The target was the SIS domain of the Escherichia coli HTH-type transcriptional regulator RpiR: AARFFYQARQRDLYGAGGSNAICADVQHKFLRIGVRCQAYPDAHIMMMSASLLQEGDVVLVVTHSGRTSDVKAAVELAKKNGAKIICITHSYHSPIAKLADYIICSPAPETPLLGRNASARILQLTLLDAFFVSVAQLNIE

The starting antibody Fv, numbered sequentially along each chain, was: VH: QVQLVQSGAEVKKPGASVKVSCKAFGYTFTDFGIHWVRQAPGQGLEWVGWITRYGGATRYAQKFQGRVTMTRDTSISTAYMELSRLRSDDTAVYYCARFGDGGDFLAFAYWGQGTMVTVSS VL: DIQMTQSPSSVSASVGDRVTIACQASQSVNSFLNWYQQRPGKAPQLLIYKASSLQSGVPSRFSGSGSGTDFTLTINSLQPEDFATYYCQQSKNTPYTFGGGTKLEIK

Predicted structure:
């Protein structure tokens, strides 16, 4: 997933609710290493961008539940236009996760016997930081 | 081993239609779109269009809009290009092609052998 | 549409020569520029992708350079098997347009 994201012609970041702030942070981090990507918090602009995507483009979706209908519609349109879909979620049974070509899944937070160490959002941020490092290593090459 | 195998040569009269097939081997067909490129005798290469890997979306070069239809049958890993209202200047070799799966993912790394379509009265 | 202009349209050279083929885009294609070799009666074969990266199996005498609008394919120490037509092609936006081709002939 990291190599495809690094090499993509265009990189869209989609999220909803609290995940929009995460997408903006991710955009800023990648810009610092010269990897341009664009967060789209507004559903209408997200759909307009998805309609312009082509084969060789990538969408990174940041979601908790994978059930947000506006994000699902944009991801489906992007996939129909040929984009690869990378989904960061803890709910890989969801409609959005089923559209993904790559799923980066956090541990399920509903397993309380294993602990209560971090909210799903903290786990999401940790996975995104690991993904960022993986892409940054390709940029040094 | 990725391979694209096309249907045989066709001879058509002006005004007819032709449908060229491209059967894919050696990869998961639904992971990649199929592009079509043509070459008239003694001429250069011309991109005709593309059909997406998911949902059947297509994009065609403007000059073919309204005359070309690209489809696919995922159950037999086969893409099709149909060109209607044929003219003598549609005489060409028609290639199917696929992007690469590494650093070459925006380059035509795999090509079919080509299908000669001859339009003559 | 992005027009691709290739020059020269043909070149005649001897084995061992260095040959340079130019390709110009009507607007920036960043580094999304590919080079293909086509031998008579055969399908095109990818030589160089993303402006300067050699495809697997392509001899090191081939090299590509450029970005934006101006690109160059160079063949160092021309070999007999290099007789072919060469095409540049942009892959930034559909329609994925090709240059007009450069036919390489040996003297």
């Amino acid at each position: 997933a990291a190599r495809f994201f690094y090499q993509a012609r265009q990189r869209d970041l989609y999220g909803a609710g609290g995940s929009n702030a995460i997408c903006a942070d991710v955009q800023h981090k990648f810009l610092r290493i010269g990897v341009r990507c664009q967060a789209y918090p507004d559903a209408h602009i997200m759909m307009m961008s998805a309609s312009l995507l082509q084969e060789g483009d990538v969408v990174l979706v940041v979601t908790h539940s994978g059930r947000t209908s506006d994000v699902k519609a944009a991801v489906e349109l992007a996939k129909k236009n040929g984009a690869k879909i990378i989904c960061i979620t803890h709910s890989y049974h969801s409609p959005i996760a089923k559209l993904a070509d790559y799923i980066i899944c956090s541990p399920a937070p509903e397993t309380p016997l294993l602990g209560r160490n971090a909210s799903a959002r903290i786990l999401q941020l940790t996975l995104l930081d690991a993904f960022f490092v993986s892409v940054a290593q390709l940029n040094i090459e | 081993q990725v391979q694209l195998v096309q249907s045989g040569a066709e001879v058509k009269k002006p005004g007819a239609s032709v449908k060229v097939s491209c059967k894919a081997f050696g990869y998961t067909f639904t992971d990649f779109g199929i592009h079509w490129v043509r070459q008239a005798p003694g001429q250069g290469l011309e991109w005709v269009g593309w059909i997406t890997r998911y949902g059947g979306a297509t994009r065609y070069a403007q000059k073919f809009q309204g005359r070309v239809t690209m489809t696919r049958d995922t159950s037999i890993s086969t893409a099709y290009m149909e060109l209607s209202r044929l003219r003598s200047d549609d005489t060409a070799v028609y290639y199917c092609a696929r992007f690469g799966d590494g650093g070459d993912f925006l380059a035509f790394a795999y090509w079919g052998q080509g299908t000669m379509v001859t339009v003559s009265s | 549409d992005i027009q691709m202009t290739q020059s020269p349209s043909s070149v005649s050279a001897s084995v061992g020569d260095r040959v340079t083929i130019a390709c110009q885009a009507s607007q920036s294609v960043n580094s999304f520029l590919n080079w293909y070799q086509q031998r008579p009666g055969k399908a095109p074969q990818l030589l160089i992708y993303k402006a300067s990266s050699l495809q697997s199996g392509v001899p090191s005498r081939f090299s590509g350079s450029g970005s934006g609008t101006d690109f160059t394919l160079t063949i160092n120490s021309l070999q007999p098997e290099d007789f072919a037509t060469y095409y540049c092609q942009q892959s930034k936006n559909t329609p994925y347009t090709f240059g007009g081709g450069t036919k390489l002939e040996i003297k």

All structures and outcomes here were computed predictions, and none was confirmed by experiment.

## Step 1: light K92S

Light K92S left predicted binding essentially unchanged, and the start remained the running best. Light Lys92, in CDR-L3, had hydrogen-bonded to target Arg9 through its backbone. Serine kept that bond and added a backbone bond to target Gln54, so the side chain appeared to matter little.

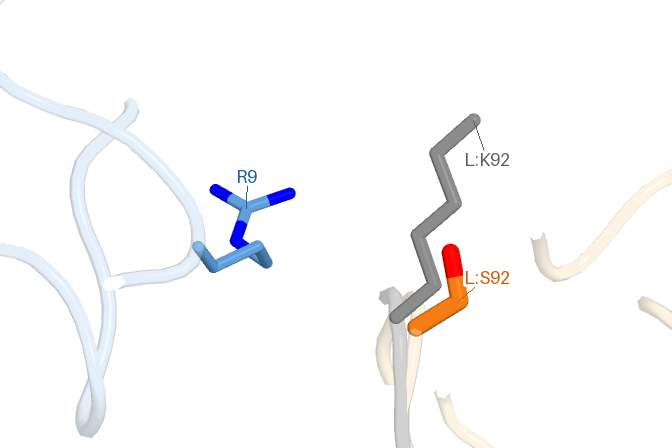
Light K92S is shown beside target Arg9, with the old side chain gray, the new one orange and the target blue. Only one of the repeated predictions is pictured each time, with dashes for its possible hydrogen bonds; the text goes by what most predictions agree on, which may be fewer bonds.

## Step 2: heavy R59N

Heavy R59N ranked far lower and was dropped. Heavy Arg59, in CDR-H2, had donated a hydrogen bond to the backbone of target Leu53. Asparagine may have been too short to span that gap, although the variant could not be placed reliably enough to tell.

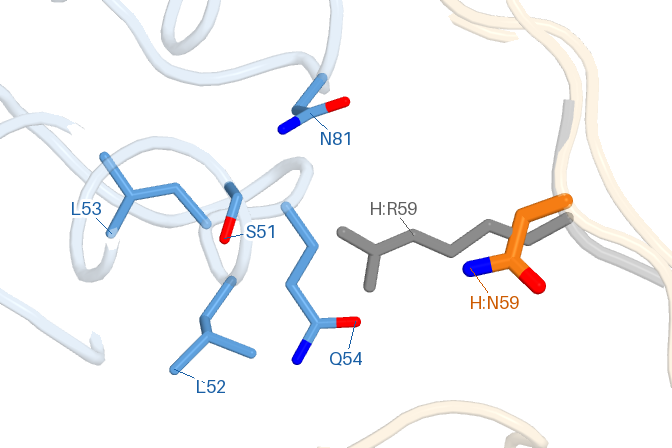
Heavy R59N is shown with target Leu53, Gln54 and Asn81.

## Step 3: heavy Y54H

With heavy Y54H, predicted binding was greatly reduced. Heavy Tyr54, in CDR-H2, had hydrogen-bonded to target Glu76 and rested against target Lys79 and Lys80, all in a helix. The new binding geometry was uncertain, but histidine's smaller ring probably could not both cover the lysines and reach the glutamate.

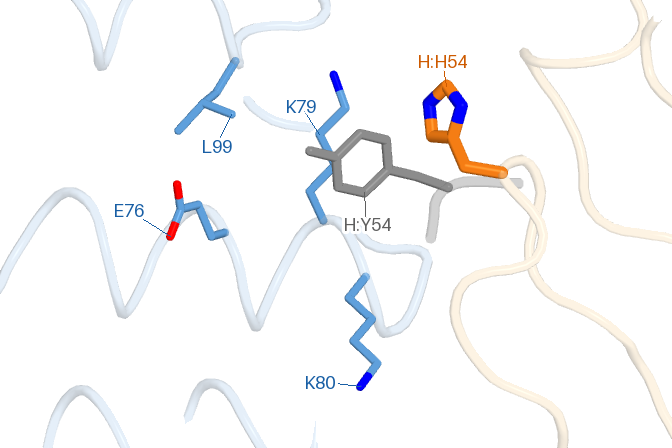
Heavy Y54H appears beside target Glu76, Lys79 and Lys80.

## Step 4: heavy R59L

Heavy R59L ranked far below the running best. Leucine's side chain had no donor to replace arginine's bond to the target Leu53 backbone. No dependable complex emerged, but together with asparagine, this suggested a need for both length and a polar tip.

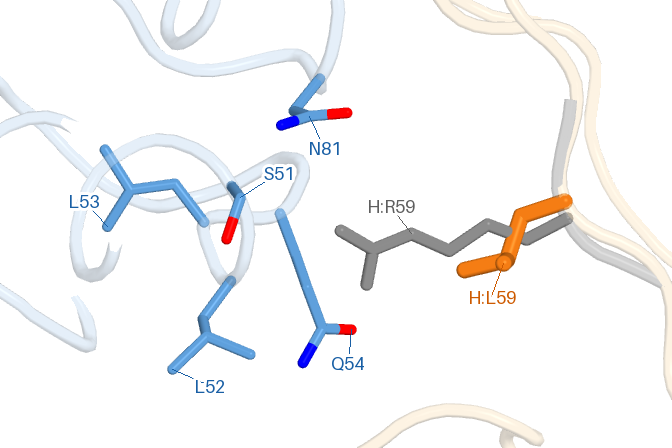
Heavy R59L is overlaid on the earlier design's pose, near target Leu53 and Gln54.

## Step 5: light K92I

Predicted binding was about the same with light K92I, which was not kept. The residue's backbone hydrogen bond moved from target Arg9 to Gln54, while light Tyr96 lost its bond to that glutamine. Charged, polar and hydrophobic side chains had now fared alike, as expected of a position working through its main chain.

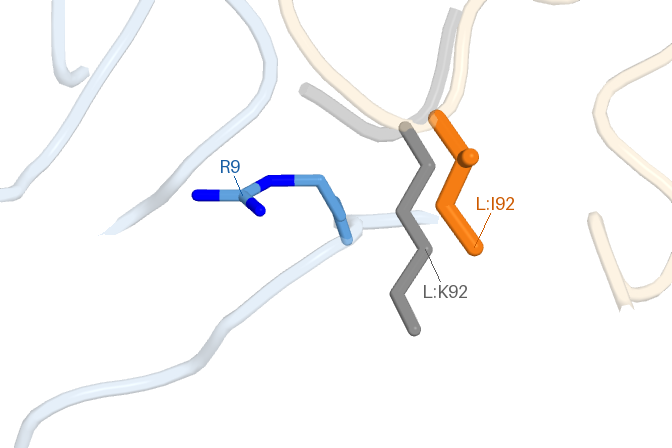
Light K92I is drawn next to target Arg9.

## Step 6: heavy Y54D

Heavy Y54D sharply reduced predicted binding. Aspartate might have seemed a good partner for target Lys79 and Lys80, but it removed the ring that lay against them and could have been repelled by target Glu76. With the variant's placement unsettled, this remained an inference.

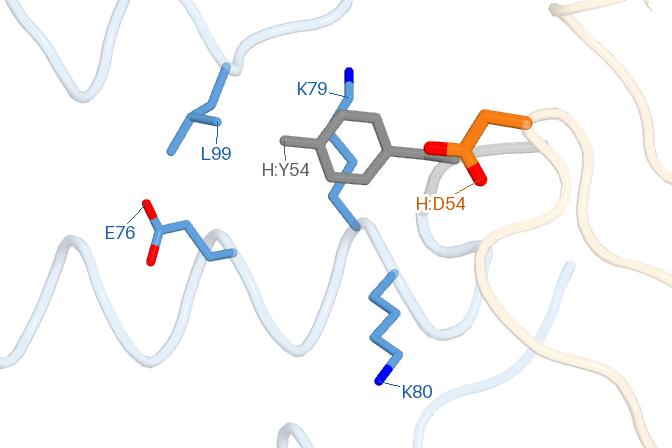
Heavy Y54D is shown among target Glu76, Lys79 and Lys80.

## Step 7: heavy T52Y

The heavy T52Y variant ranked much lower. Heavy Thr52, in CDR-H2, had nestled against target Lys80 and hydrogen-bonded to its backbone. Such a close approach probably left no room for a tyrosine ring, though the new contacts could not be trusted.

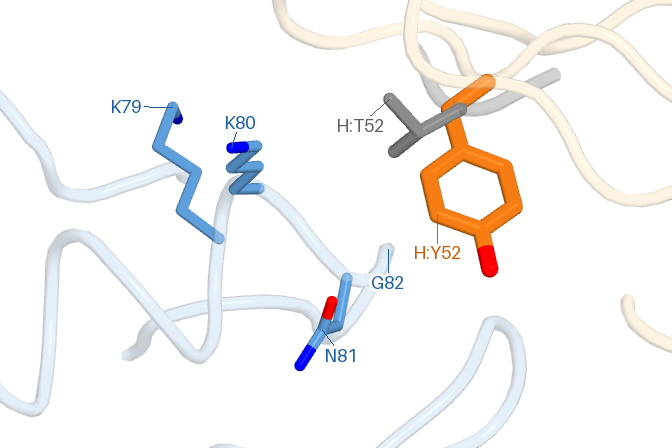
Heavy T52Y appears with target Lys79 through Gly82.

## Step 8: heavy R53K

Heavy R53K greatly reduced predicted binding. In CDR-H2, heavy Arg53 had formed a salt bridge with target Asp101, bonded to the target Ala83 backbone and leaned on target Lys79, despite the positive charges of that lysine and target Lys84. The variant had no well-defined binding mode. Charge alone seemed insufficient, perhaps because arginine's broad guanidinium group was needed to engage both polar partners.

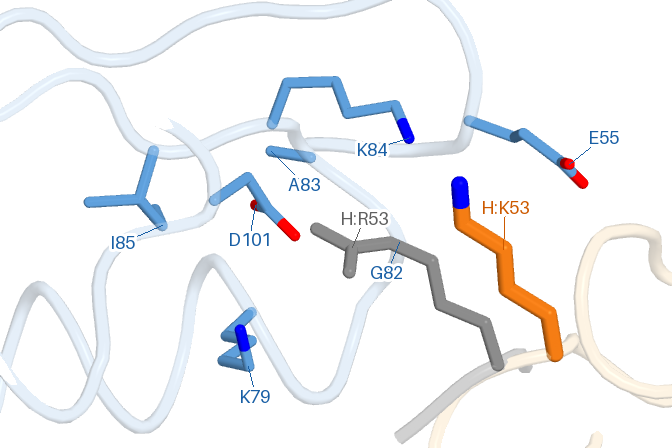
Heavy R53K is shown with target Lys79, Ala83, Lys84 and Asp101.

## Step 9: light T94I

Light T94I ranked about level with the running best and was not adopted. Light Thr94, in CDR-L3, had made a backbone hydrogen bond to target Gln54. Isoleucine only grazed that residue, and light Tyr96 also lost its bond there. Gains elsewhere may have compensated: heavy Tyr54 settled against target Glu76, and light Lys50 bonded to the target Gln7 backbone.

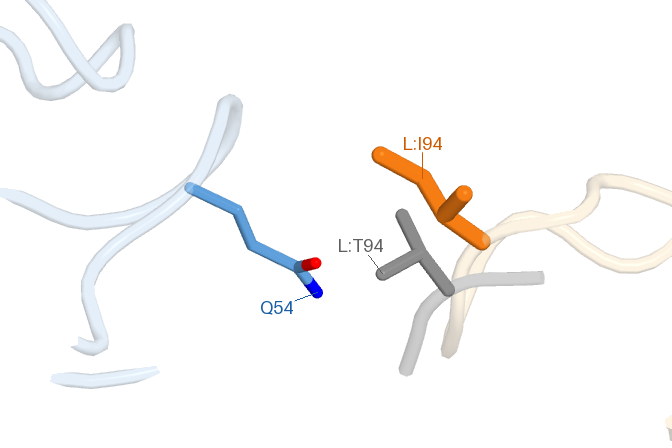
Light T94I is drawn beside target Gln54.

## Step 10: light N93G

Light N93G reduced predicted binding. Light Asn93, in CDR-L3, had hydrogen-bonded to target Arg9 and Gln54. Glycine removed the amide responsible and may have loosened the loop, although the modelled complex was too uncertain to show this.

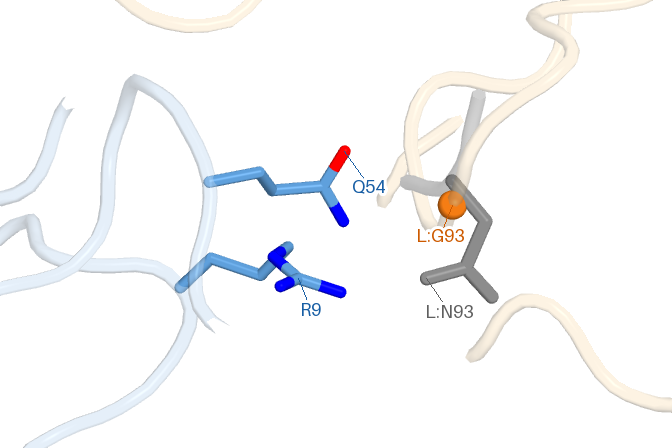
Light N93G appears with target Arg9 and Gln54.

## Step 11: heavy Y54R

Heavy Y54R ranked far lower, leaving the start as the running best. Arginine could in principle have paired with target Glu76, but it put a flexible, positive side chain where tyrosine's ring had met target Lys79 and Lys80. Repulsion was plausible, though no reliable structure supported it.

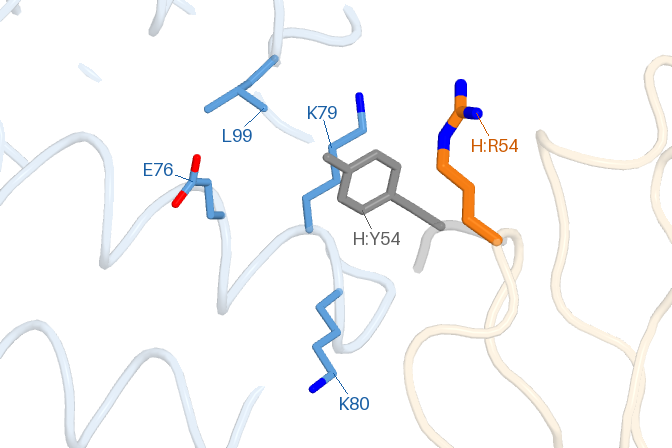
Heavy Y54R is shown near target Glu76, Lys79 and Lys80.

## Step 12: heavy G102P

Heavy G102P greatly improved predicted binding and was carried forward in the running best. Heavy Gly102, in CDR-H3, had only brushed target Gln7, whereas proline lay against Arg3 and Phe4 in a target helix. Heavy Phe105 gave up its contact with target Ala8. The proline ring probably helped by supplying nonpolar surface, and it may also have stiffened the loop.

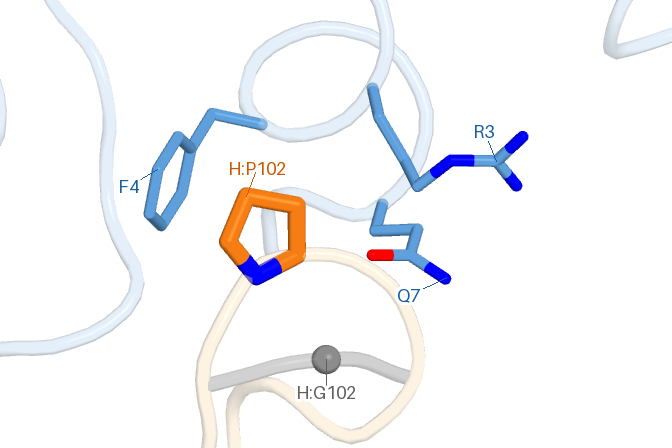
Heavy G102P is shown with target Arg3, Phe4 and Gln7.

## Step 13: heavy Y54F

Heavy Y54F ranked lower than the new running best and was set aside. Phenylalanine still lay against target Lys79, but the hydrogen bond to target Glu76 and the packing with target Lys80 were gone. The ring apparently did part of tyrosine's job, with the hydroxyl needed for the rest.

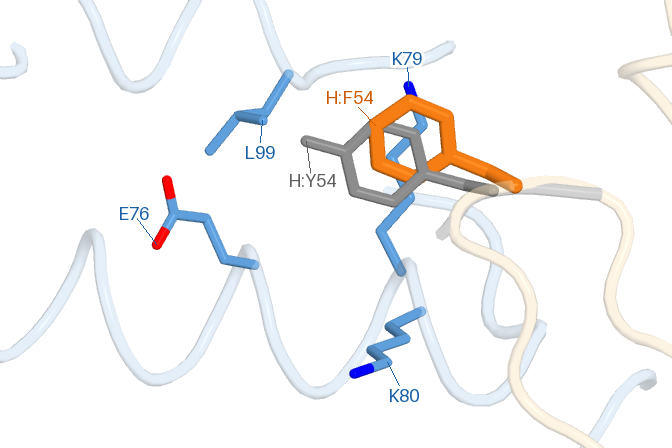
Heavy Y54F appears beside target Glu76, Lys79 and Lys80.

## Step 14: heavy F32Y

Predicted binding improved with heavy F32Y, which joined heavy G102P in the running best. Heavy Phe32, in CDR-H1, had made only glancing contact with target Glu55, and tyrosine added an equally light touch on target Phe4. Elsewhere, the backbones of light Ser91 and Thr94 gained bonds to target Arg9 and Gln54 respectively, while light Asn93 lost its bond to target Arg9. The local contacts did not clearly explain the gain.

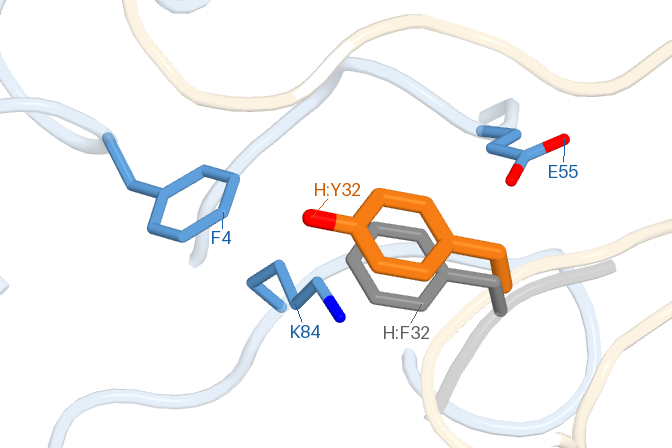
Heavy F32Y is drawn with target Phe4, Glu55 and Lys84.

## Step 15: heavy R59S

Heavy R59S ranked far lower. In the running best, heavy Arg59 both bonded to the target Leu53 backbone and lay along target Gln54. Serine, like asparagine and leucine, left the binder's position in doubt, consistent with a need for arginine's long reach.

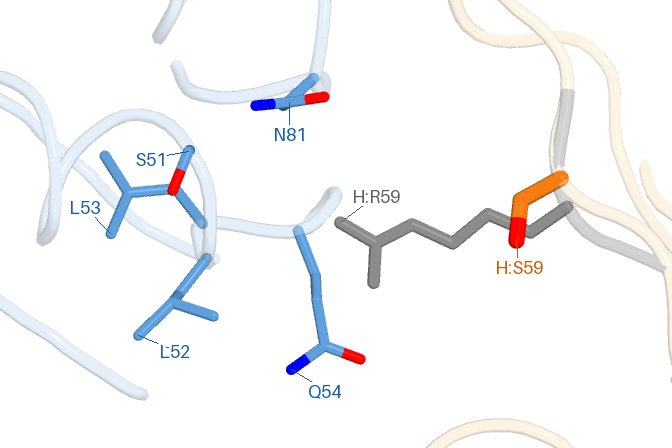
Heavy R59S is overlaid on the earlier design's pose, beside target Leu53 and Gln54.

## Step 16: heavy W50N

Predicted binding was much reduced by heavy W50N. Heavy Trp50, in CDR-H2, had hydrogen-bonded to target Glu55 and pressed against both it and target Asn81. Asparagine scarcely reached the glutamate, and among other shifts, heavy Tyr54 lost its bond to target Glu76. New contacts by heavy Thr52, heavy Arg53 and light Asn93 apparently could not replace the indole's broad surface and well-placed donor.

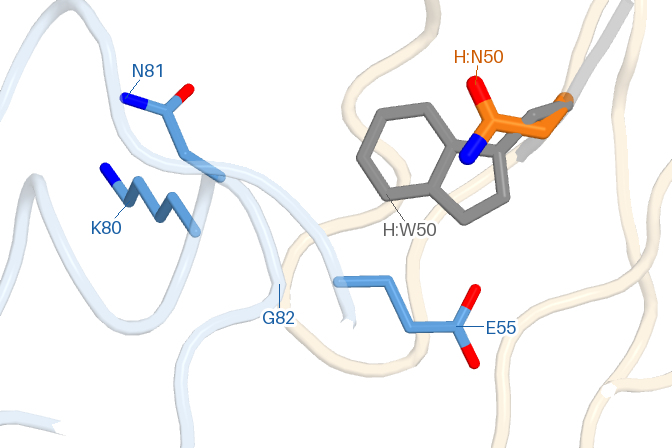
Heavy W50N is shown with target Glu55 and Asn81.

## Step 17: heavy G33A

Heavy G33A ranked far lower and was discarded. This CDR-H1 position kept its backbone hydrogen bond to target Glu55, but heavy Trp50 lost both its bond and its packing there, and heavy Gly103 lost its backbone bond to target Gln7. The added methyl probably crowded the site around the glutamate.

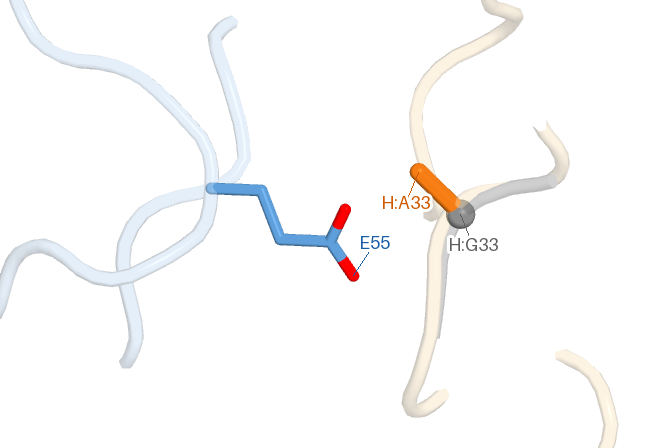
Heavy G33A appears next to target Glu55.

## The final design and the target's preferences

The overall best carried heavy F32Y+G102P and ranked far higher than the start, with a moderately confident predicted interface. Its sequence was: VH: QVQLVQSGAEVKKPGASVKVSCKAFGYTFTDYGIHWVRQAPGQGLEWVGWITRYGGATRYAQKFQGRVTMTRDTSISTAYMELSRLRSDDTAVYYCARFGDPGDFLAFAYWGQGTMVTVSS VL: DIQMTQSPSSVSASVGDRVTIACQASQSVNSFLNWYQQRPGKAPQLLIYKASSLQSGVPSRFSGSGSGTDFTLTINSLQPEDFATYYCQQSKNTPYTFGGGTKLEIK

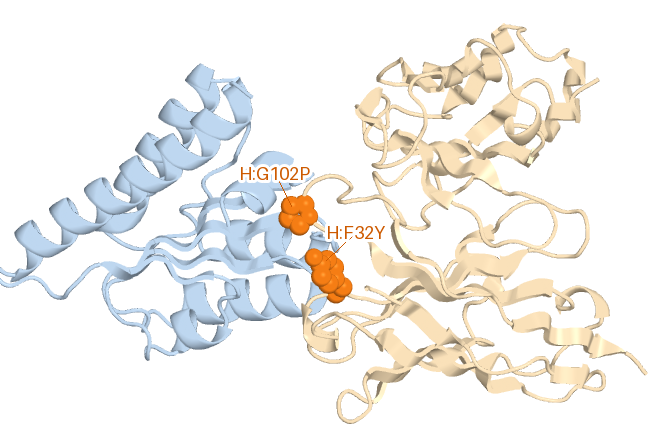
The whole final complex is shown with the target pale blue, the binder pale orange and the side chains that differ from the start as orange spheres.

The predictions favored keeping the heavy CDR-H2 contacts intact. That meant heavy Trp50 against target Glu55, a small polar heavy Thr52 by the target Lys80 backbone, and heavy Tyr54 with both ring and hydroxyl along the helix bearing target Glu76. It also meant arginines at heavy 53 and 59, reaching target Asp101 and the target Leu53 backbone respectively. In the other heavy loops, the predictions preferred proline at 102 against target Arg3 and Phe4, tyrosine at 32 and glycine at 33.

On the light chain, they favored the amide of Asn93 near target Gln54, while light 92 and 94, which bonded through their backbones, tolerated the side chains tried. The changes to avoid, by these predictions, were added bulk at heavy 33 or 52, smaller side chains at heavy 50, heavy 59 or light 93, and charge at heavy 54. Even the conservative heavy R53K and Y54F were disfavored.